# Reshaping a nanobody against a Rotaria replication factor-A domain

A single tyrosine is the only aromatic residue at this site, lying on strands rich in methionine and bordered by charged side chains. It belongs to a replication factor-A protein 1 N-terminal domain-containing protein from Rotaria, and the binder is a 121-residue nanobody. Every structure and outcome here is computed, and nothing has been measured.

Target sequence: MHDVFISDRFNMSGQRLTTGALLRYLRGNSSEKAILQVVGIKTIDSKTDDPSVSAKRYRLMLSDGKSTFSSCMLGTQMNQLIEMNSLKENSIVRIDRVMVNAIDKQTGRVMLMLYELEVLQSDSERIGDPVALPLTDIINNGNNNTNRSETNDNNQTSTTTGKKNSC

Starting nanobody: QVQLQESGGGLVQAGGSLRLSCAASGRATRMMNIGWYRQAPGKERELVATIMGYSYAFYADSVRGRFTIARDNAKNTVYLQMNSLNPEDTAVYYCNAWLIVGTSETIFDYWGQGTQVTVSS

Predicted structure:
Amino acid sequence: MHDVFISDRFNMSGQRLTTGALLRYLRGNSSEKAILQVVGIKTIDSKTDDPSVSAKRYRLMLSDGKSTFSSCMLGTQMNQLIEMNSLKENSIVRIDRVMVNAIDKQTGRVMLMLYELEVLQSDSERIGDPVALPLTDIINNGNNNTNRSETNDNNQTSTTTGKKNSC
Amino acid sequence: QVQLQESGGGLVQAGGSLRLSCAASGRATRMMNIGWYRQAPGKERELVATIMGYSYAFYADSVRGRFTIARDNAKNTVYLQMNSLNPEDTAVYYCNAWLIVGTSETIFDYWGQGTQVTVSS
């Protein structure tokens, strides 16, 4: 029984993904320069009637080896990485600058804006068997410990005024 | 829908300044990602600056330190203050606003008509 060994976070060239980084980004820890795998690229359908502009936008699905997240937008200044086939499905990247953008406060939907990244390896095999991050892990439970100061036994009174989520 | 109208372009001498405005009409665009792009003759359209959320801004390296993007949510307007202009800044400048629909992964993407900026030496 060795299925644990085939789910490691390395590819055949020895690249290692930064496990857990997707959730940390989504919870506002955007200073980390995580190594991730691109497991999907989609050209975004634009709903506009302005035919004079053909600004392409690319949405990436990223993997940290354990989890995936599909709402990652590539900054348009990096579009040529995809168009020159340097950044493609299964590429290994290092994220140098990322921000969380809230799309809908009522539902808690967010996206990651990828402003700077470096392609570390253009071709790779798929690493691990990652699964999509559950929405419940993204929304409020990411700040559980911050909201539950443990001053006494049971305290729900951690002040929620911390700015740990603002990026 | 959202319509974007740029203004503030024109002819200016090198070293001068201009302030571009992008007025949005229609739905409130408070949560949209709003930015400025430019396109010089014979070149691809390129990102100049973008503002997202409350006051977070990103700038292309070629304009960092000279340009400032700012949002006035009460007026639904985004400004691009351009200082220390040089001839390489000559281009048509476009305002762009976009957002992802909360119930789908479809993007609504809006563009202005563009405003010409010409910097003479």

Numbering runs sequentially along each chain, without an antibody numbering scheme. Each step mutates the nanobody and is compared with the parent, the best design up to that point.

## 1. M52N

What happens when a greasy CDR2 side chain becomes a small amide? M52N replaces a methionine that rests against the target's M99, N101 and M113.

Predicted binding is unchanged, and the starting design remains the parent. N52 hydrogen-bonds to the target's N101 but leaves both methionines, so the new bond may simply offset the lost packing.

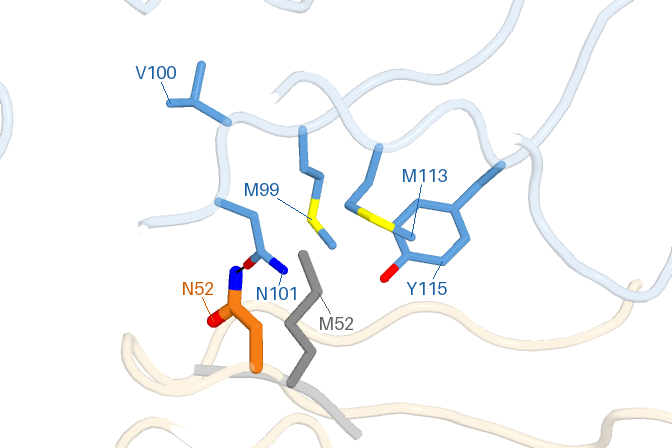
M52N beside target M99, V100, N101, M113 and Y115, with the old side chain gray, the new one orange and target residues blue. Here and below, any dashes link polar atoms that lie close in one sampled model; the description keeps to bonds found in a majority of the models.

## 2. F58Y + N96T

How does the interface take an added hydroxyl and a shortened polar side chain? F58Y alters a CDR2 ring lying against the target's Q77 and Y115, while N96T replaces a CDR3 hydrogen-bond partner of the target's R57.

The pair reduces predicted binding and is dropped. No reliable pose emerges. The hydroxyl may fit poorly, or threonine may fall short of the arginine, but the two effects cannot be separated.

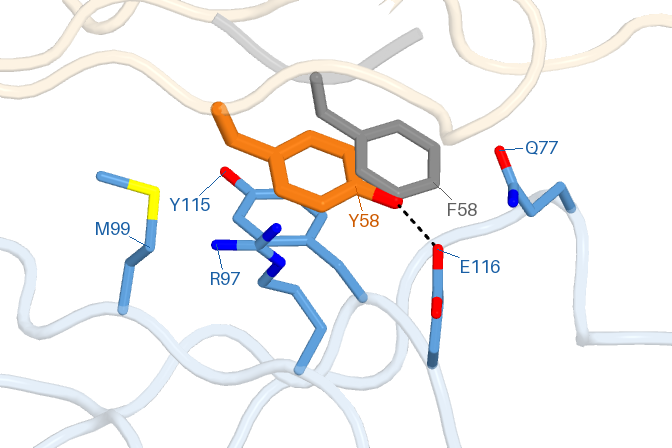
F58Y with target Q77, R97, M99, Y115 and E116.

## 3. N96S + I100N

What do two small polar residues do in CDR3? N96S changes the partner of the target's R57, and I100N replaces an isoleucine touching the target's I103 and M111.

Predicted binding is reduced, so the parent stays. The variant cannot be placed with confidence. An amide plausibly suits those nonpolar neighbours poorly, though the shorter residue at 96 could equally be responsible.

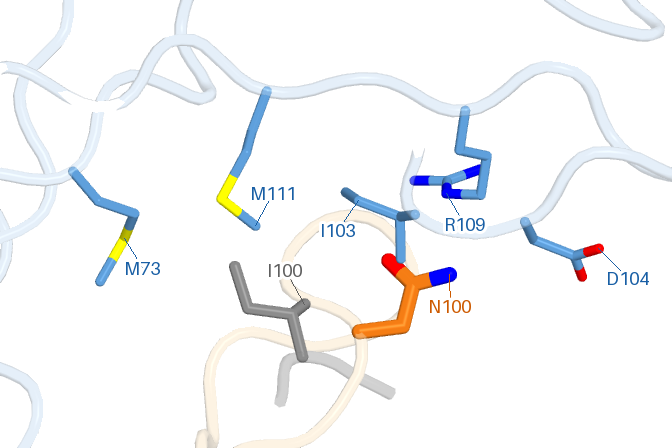
I100N with target M73, I103, D104, R109 and M111.

## 4. N33T + Y56R

What follows from changing CDR1 and CDR2 together? N33T swaps a hydrogen-bond partner of the target's N101, and Y56R replaces a ring resting on the target's M99.

Predicted binding is improved, and both mutations enter the parent. In a shifted pose, T33 keeps the bond to N101, while R56 lies along M99 and adds a hydrogen bond to the target's V100 backbone. Arginine's long stem and polar tip may let it do both jobs, although neither mutation is tested alone.

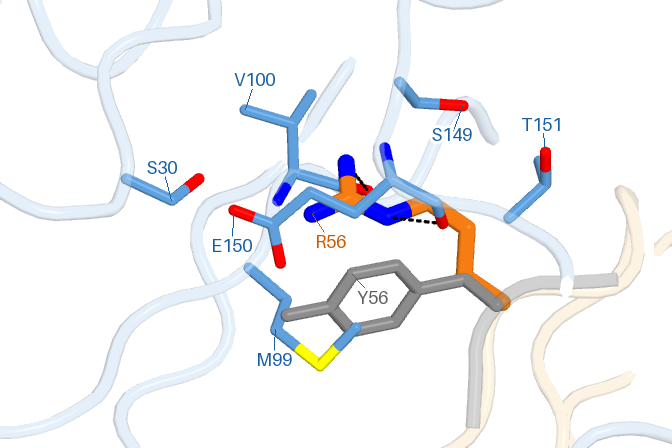
Y56R, with the old binder laid onto the new pose, among target S30, M99, V100, S149, E150 and T151.

## 5. R56Y + N96G

What if tyrosine returns to 56 while 96 loses its side chain? R56Y replaces the arginine contacting the target's M99 and V100, and N96G removes the amide bonded to the target's R57.

Predicted binding is sharply reduced, with no trustworthy pose, and the variant is discarded. The starting design accommodates Y56, which casts suspicion on glycine loosening the base of CDR3. Still, position 96 has changed only alongside other mutations.

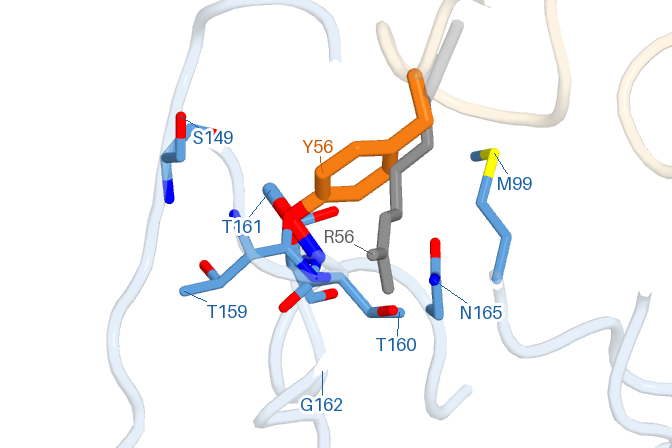
R56Y with target M99, S149, T159, T160, T161, G162 and N165.

## 6. I51P + T103K

How much do residues with little target contact matter? I51P changes a CDR2 residue with no stable partner on the target, and T103K changes a CDR3 residue that only grazes the target's R109.

Here predicted binding is greatly reduced, and neither mutation is kept. No dependable pose is found. Proline lacks a backbone NH and could distort the strand entering CDR2, while lysine could be repelled by the target's arginine.

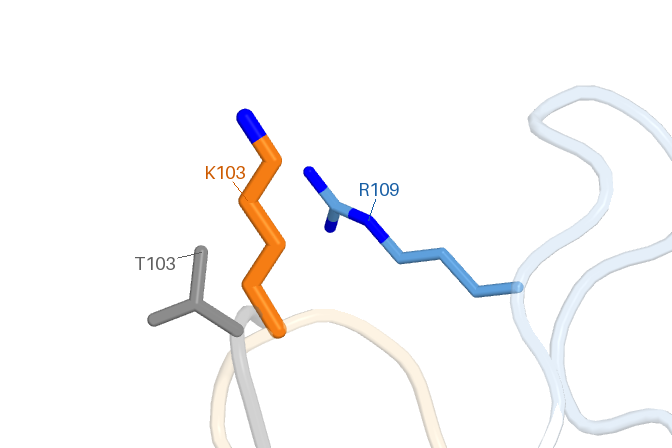
T103K beside target R109.

## 7. W98D + I100R

What does charge do in place of two hydrophobic CDR3 residues? W98D replaces a tryptophan lying on the target's R57, M111 and M113, and I100R replaces an isoleucine against the target's M111.

The result is heavily reduced predicted binding, and the parent stands. The model offers no convincing complex. Charges are costly to bury against methionines, which is a likely reason, though the blame cannot be divided between the two.

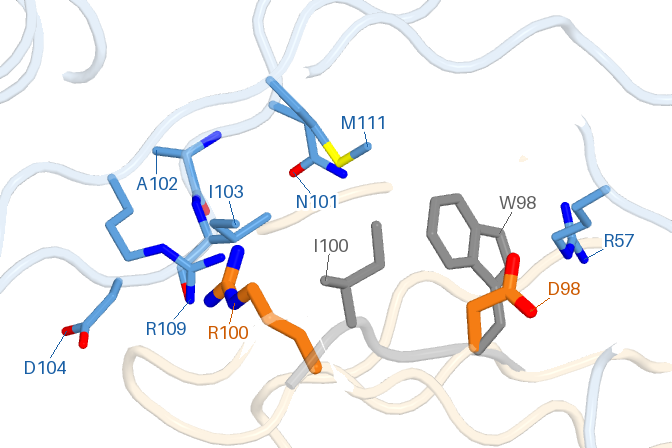
W98D + I100R, with the variant laid onto the earlier design's pose, among target R57, N101, A102, I103, D104, R109 and M111.

## 8. E105L

How does leucine compare with glutamate in CDR3? E105L replaces a residue that forms a salt bridge with the target's R59 in the starting design but has no lasting contact in this parent.

Predicted binding is reduced, and the mutation is set aside. The pose moves, and L105 settles against the target's R59 and R109. Those added contacts do not explain the loss.

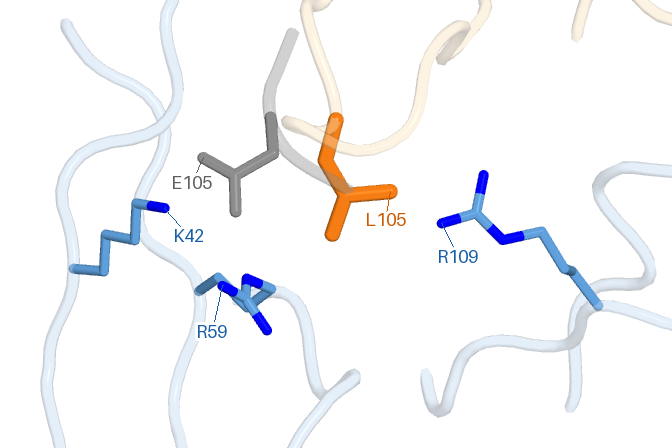
E105L with target K42, R59 and R109.

## 9. S55T

What does one extra methyl group do in CDR2? S55T changes a serine that makes no consistent contact with the target.

With predicted binding unchanged, the parent is retained. The pose shifts and the binder's I100 reaches the target's I103, but T55 finds no partner, which probably explains why the swap matters so little.

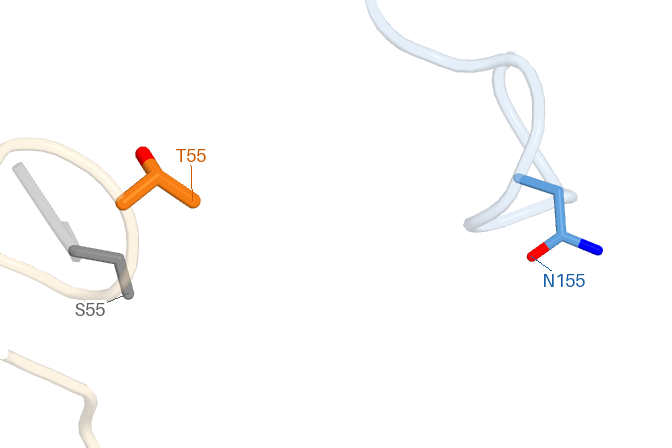
S55T with target N155.

## 10. F108L

Does the ring at CDR3 position 108 matter? F108L replaces a phenylalanine leaning on the target's K47.

Predicted binding is essentially unchanged, so F108 stays. In the altered pose, L108 has no steady contact, and the binder's R56 slips off the target's M99. The ring's contact with lysine seems to contribute little.

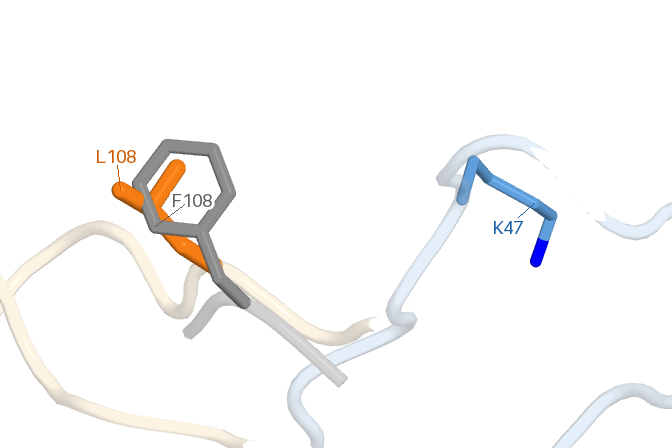
F108L beside target K47.

## 11. M52N + E105L

What do two previously tried mutations do together? M52N replaces a methionine that now touches the target's M99, N101 and Y115, and E105L replaces the glutamate with no steady partner.

Together they improve predicted binding, and the pair is carried forward. The pose shifts, with N52 hydrogen-bonding to the target's N101 and V100 backbone, and L105 meeting the target's R59 and S71. The binder's Y54 gains contact with target V100, its I107 with target S46, and its W111 bonds through the backbone to target D49.

This variant differs from that of step 8 only by M52N, so asparagine helps in this background despite being neutral in step 1. It may favor a pose that suits the leucine.

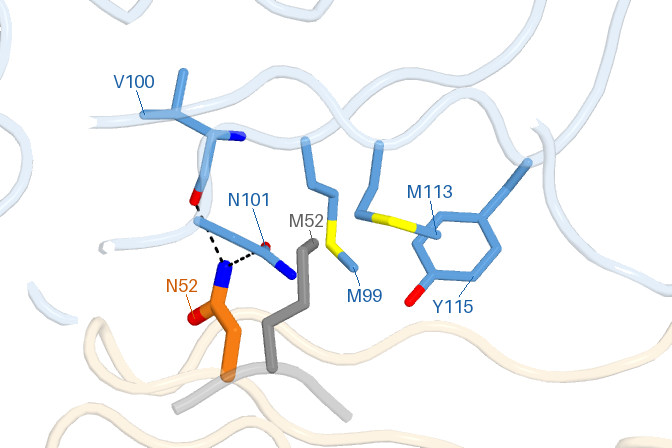
M52N with target M99, V100, N101, M113 and Y115.

## 12. N52S

Can a hydroxyl stand in for an amide? N52S shortens the residue that hydrogen-bonds to the target's N101 and V100 backbone.

Predicted binding is strongly reduced, no credible pose remains, and N52 is kept. Serine is probably too short to bridge both partners as asparagine does, and too small to offer methionine's packing instead.

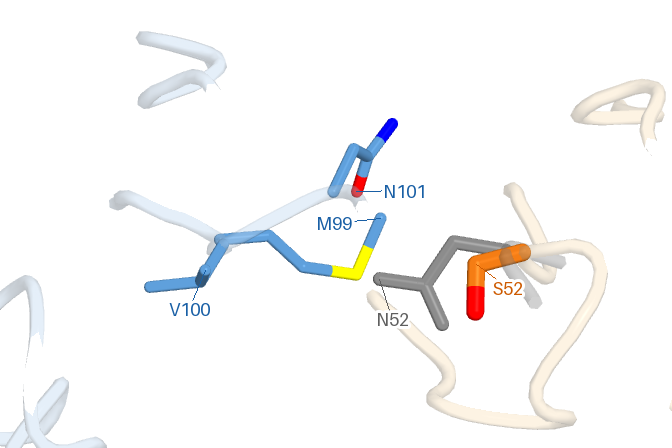
N52S with target M99, V100 and N101.

## 13. D109N

What happens when a CDR3 residue keeps its shape but loses its charge? D109N replaces an aspartate that forms a salt bridge with the target's R57, hydrogen-bonds to S46, pairs backbones with K47 and touches T48.

Predicted binding is greatly improved, making this the new parent. N109 gives up the salt bridge but keeps the other contacts, adding a further hydrogen bond to the target's K47 backbone and backbone pairing with its D49. The binder's T106 also reaches target D45, while its I100 leaves target M111.

An amide can donate hydrogen bonds that a carboxylate cannot. Removing a negative charge may also ease the approach to the target's acidic D49 and D50.

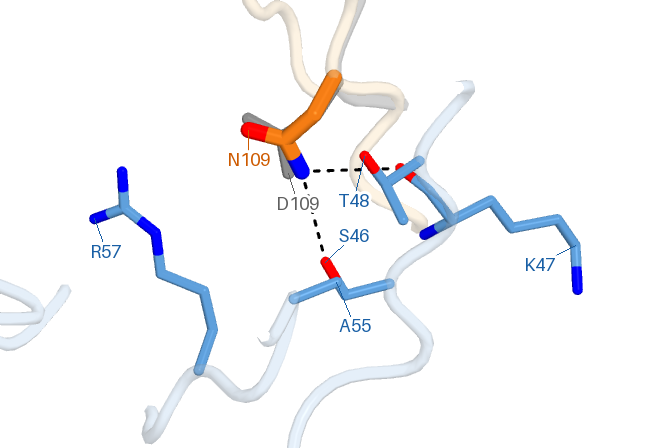
D109N with target S46, K47, T48, A55 and R57.

## 14. Y110W

What does a larger ring do at the end of CDR3? Y110W replaces a tyrosine resting on the target's D49.

The swap leaves predicted binding unchanged and is not adopted. W110 touches the same aspartate, and the binder's I100 regains target M111. The larger ring apparently finds nothing more to cover.

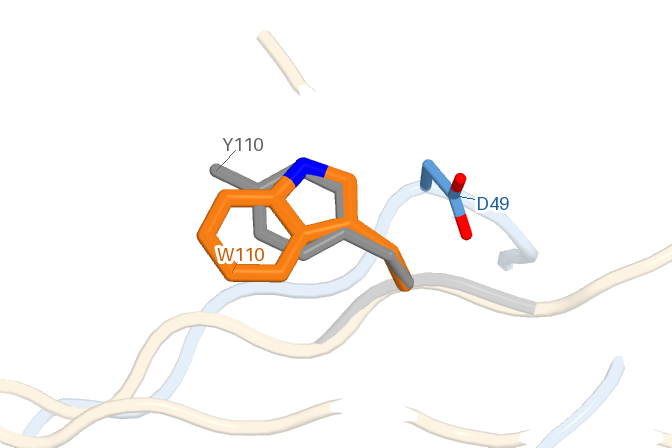
Y110W beside target D49, with the old binder laid onto the new pose.

## 15. R30K + L105F

How do a different base and a bulkier hydrophobe fare? R30K changes a CDR1 arginine close to the target's like-charged K105, and L105F enlarges a leucine now touching the target's R59 and I103.

Predicted binding is unchanged, and the parent holds. K30 has no stable contact, while F105 keeps leucine's partners and adds the target's I44 and S71. The binder's W98 and I100 also pick up methionine contacts. There seems to be room for a ring, but the extra packing brings no net gain for this pair.

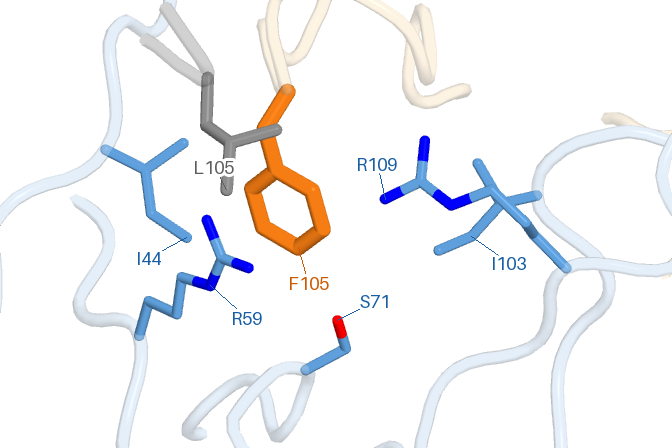
L105F with target I44, R59, S71, I103 and R109.

## 16. G102N + N109S

What if CDR3 gains an amide in one place and loses one in another? G102N changes a glycine that just brushes the target's R109, and N109S shortens the asparagine engaging the target's S46 through D49.

Overall, predicted binding is unchanged, so neither is taken up. N102 touches the target's I103 and hydrogen-bonds to its D104 and R109, while the binder's L105 loses its packing. S109 drops the side-chain hydrogen bonds but preserves backbone pairing with target K47 and D49. Gains may balance losses, or a neutral residue and that pairing may be most of what 109 needs.

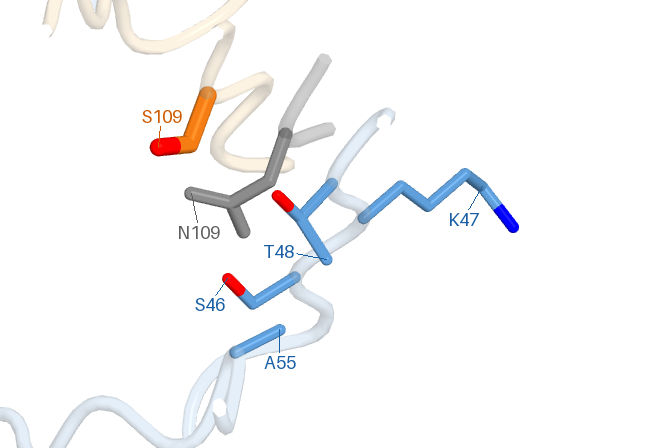
N109S with target S46, K47, T48 and A55.

## 17. Y59R

What does a positive charge do at the edge of CDR2? Y59R replaces a tyrosine in only glancing contact with the target's R97.

Predicted binding comes out unchanged, and the tyrosine stays. The new arginine bonds through its backbone to the target's R97 and forms a salt bridge with the target's D153. That aspartate lies in a probably flexible tail, where a salt bridge may be worth little.

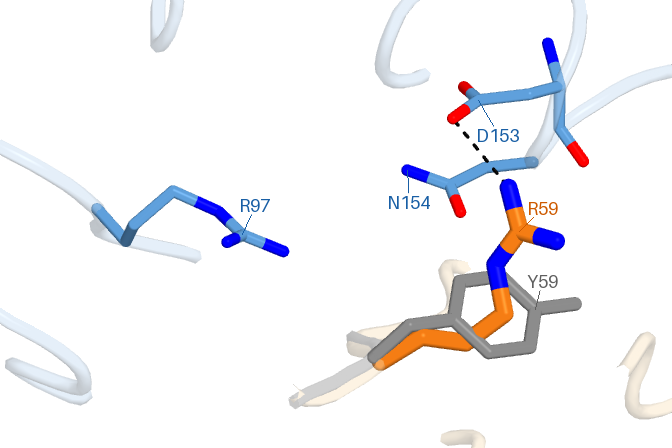
Y59R with target R97, D153 and N154, with the old binder laid onto the new pose.

## What the target wants from a binder

The best design comes from step 13 and carries N33T + M52N + Y56R + E105L + D109N. Its predicted binding is greatly improved over the start, and its interface is modelled with confidence.

Final nanobody: QVQLQESGGGLVQAGGSLRLSCAASGRATRMMTIGWYRQAPGKERELVATINGYSRAFYADSVRGRFTIARDNAKNTVYLQMNSLNPEDTAVYYCNAWLIVGTSLTIFNYWGQGTQVTVSS

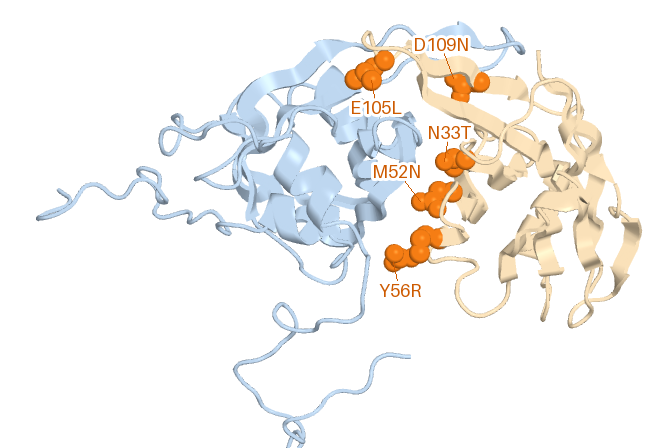
The whole final complex, with the target pale blue, the binder pale orange and side chains that differ from the start as orange spheres.

The predictions favor a CDR3 that pairs its backbone with the target's D45 to D49 stretch through I107 and N109. The binder's position 109 does better with a neutral amide than with an acid, even at the cost of a salt bridge.

Around the target's M99, V100 and N101, they favor asparagine at binder position 52, supported by T33 as a hydrogen-bond partner and the long side chain of R56. Hydrophobic residues cover the rest of the site: the binder's W98 lies on target M111 and M113, its I100 on target I103, its I107 on target I44 and M73, and its F58 on the lone tyrosine, Y115. Leucine at binder position 105 is favored only in company with N52, while positions 55, 59, 108 and 110 tolerate the substitutions tried.

The clearest single change to avoid is serine at 52. Paired mutations also argue, less directly, against shortening N96, making 98 and 100 polar or charged, and combining proline at 51 with lysine at 103.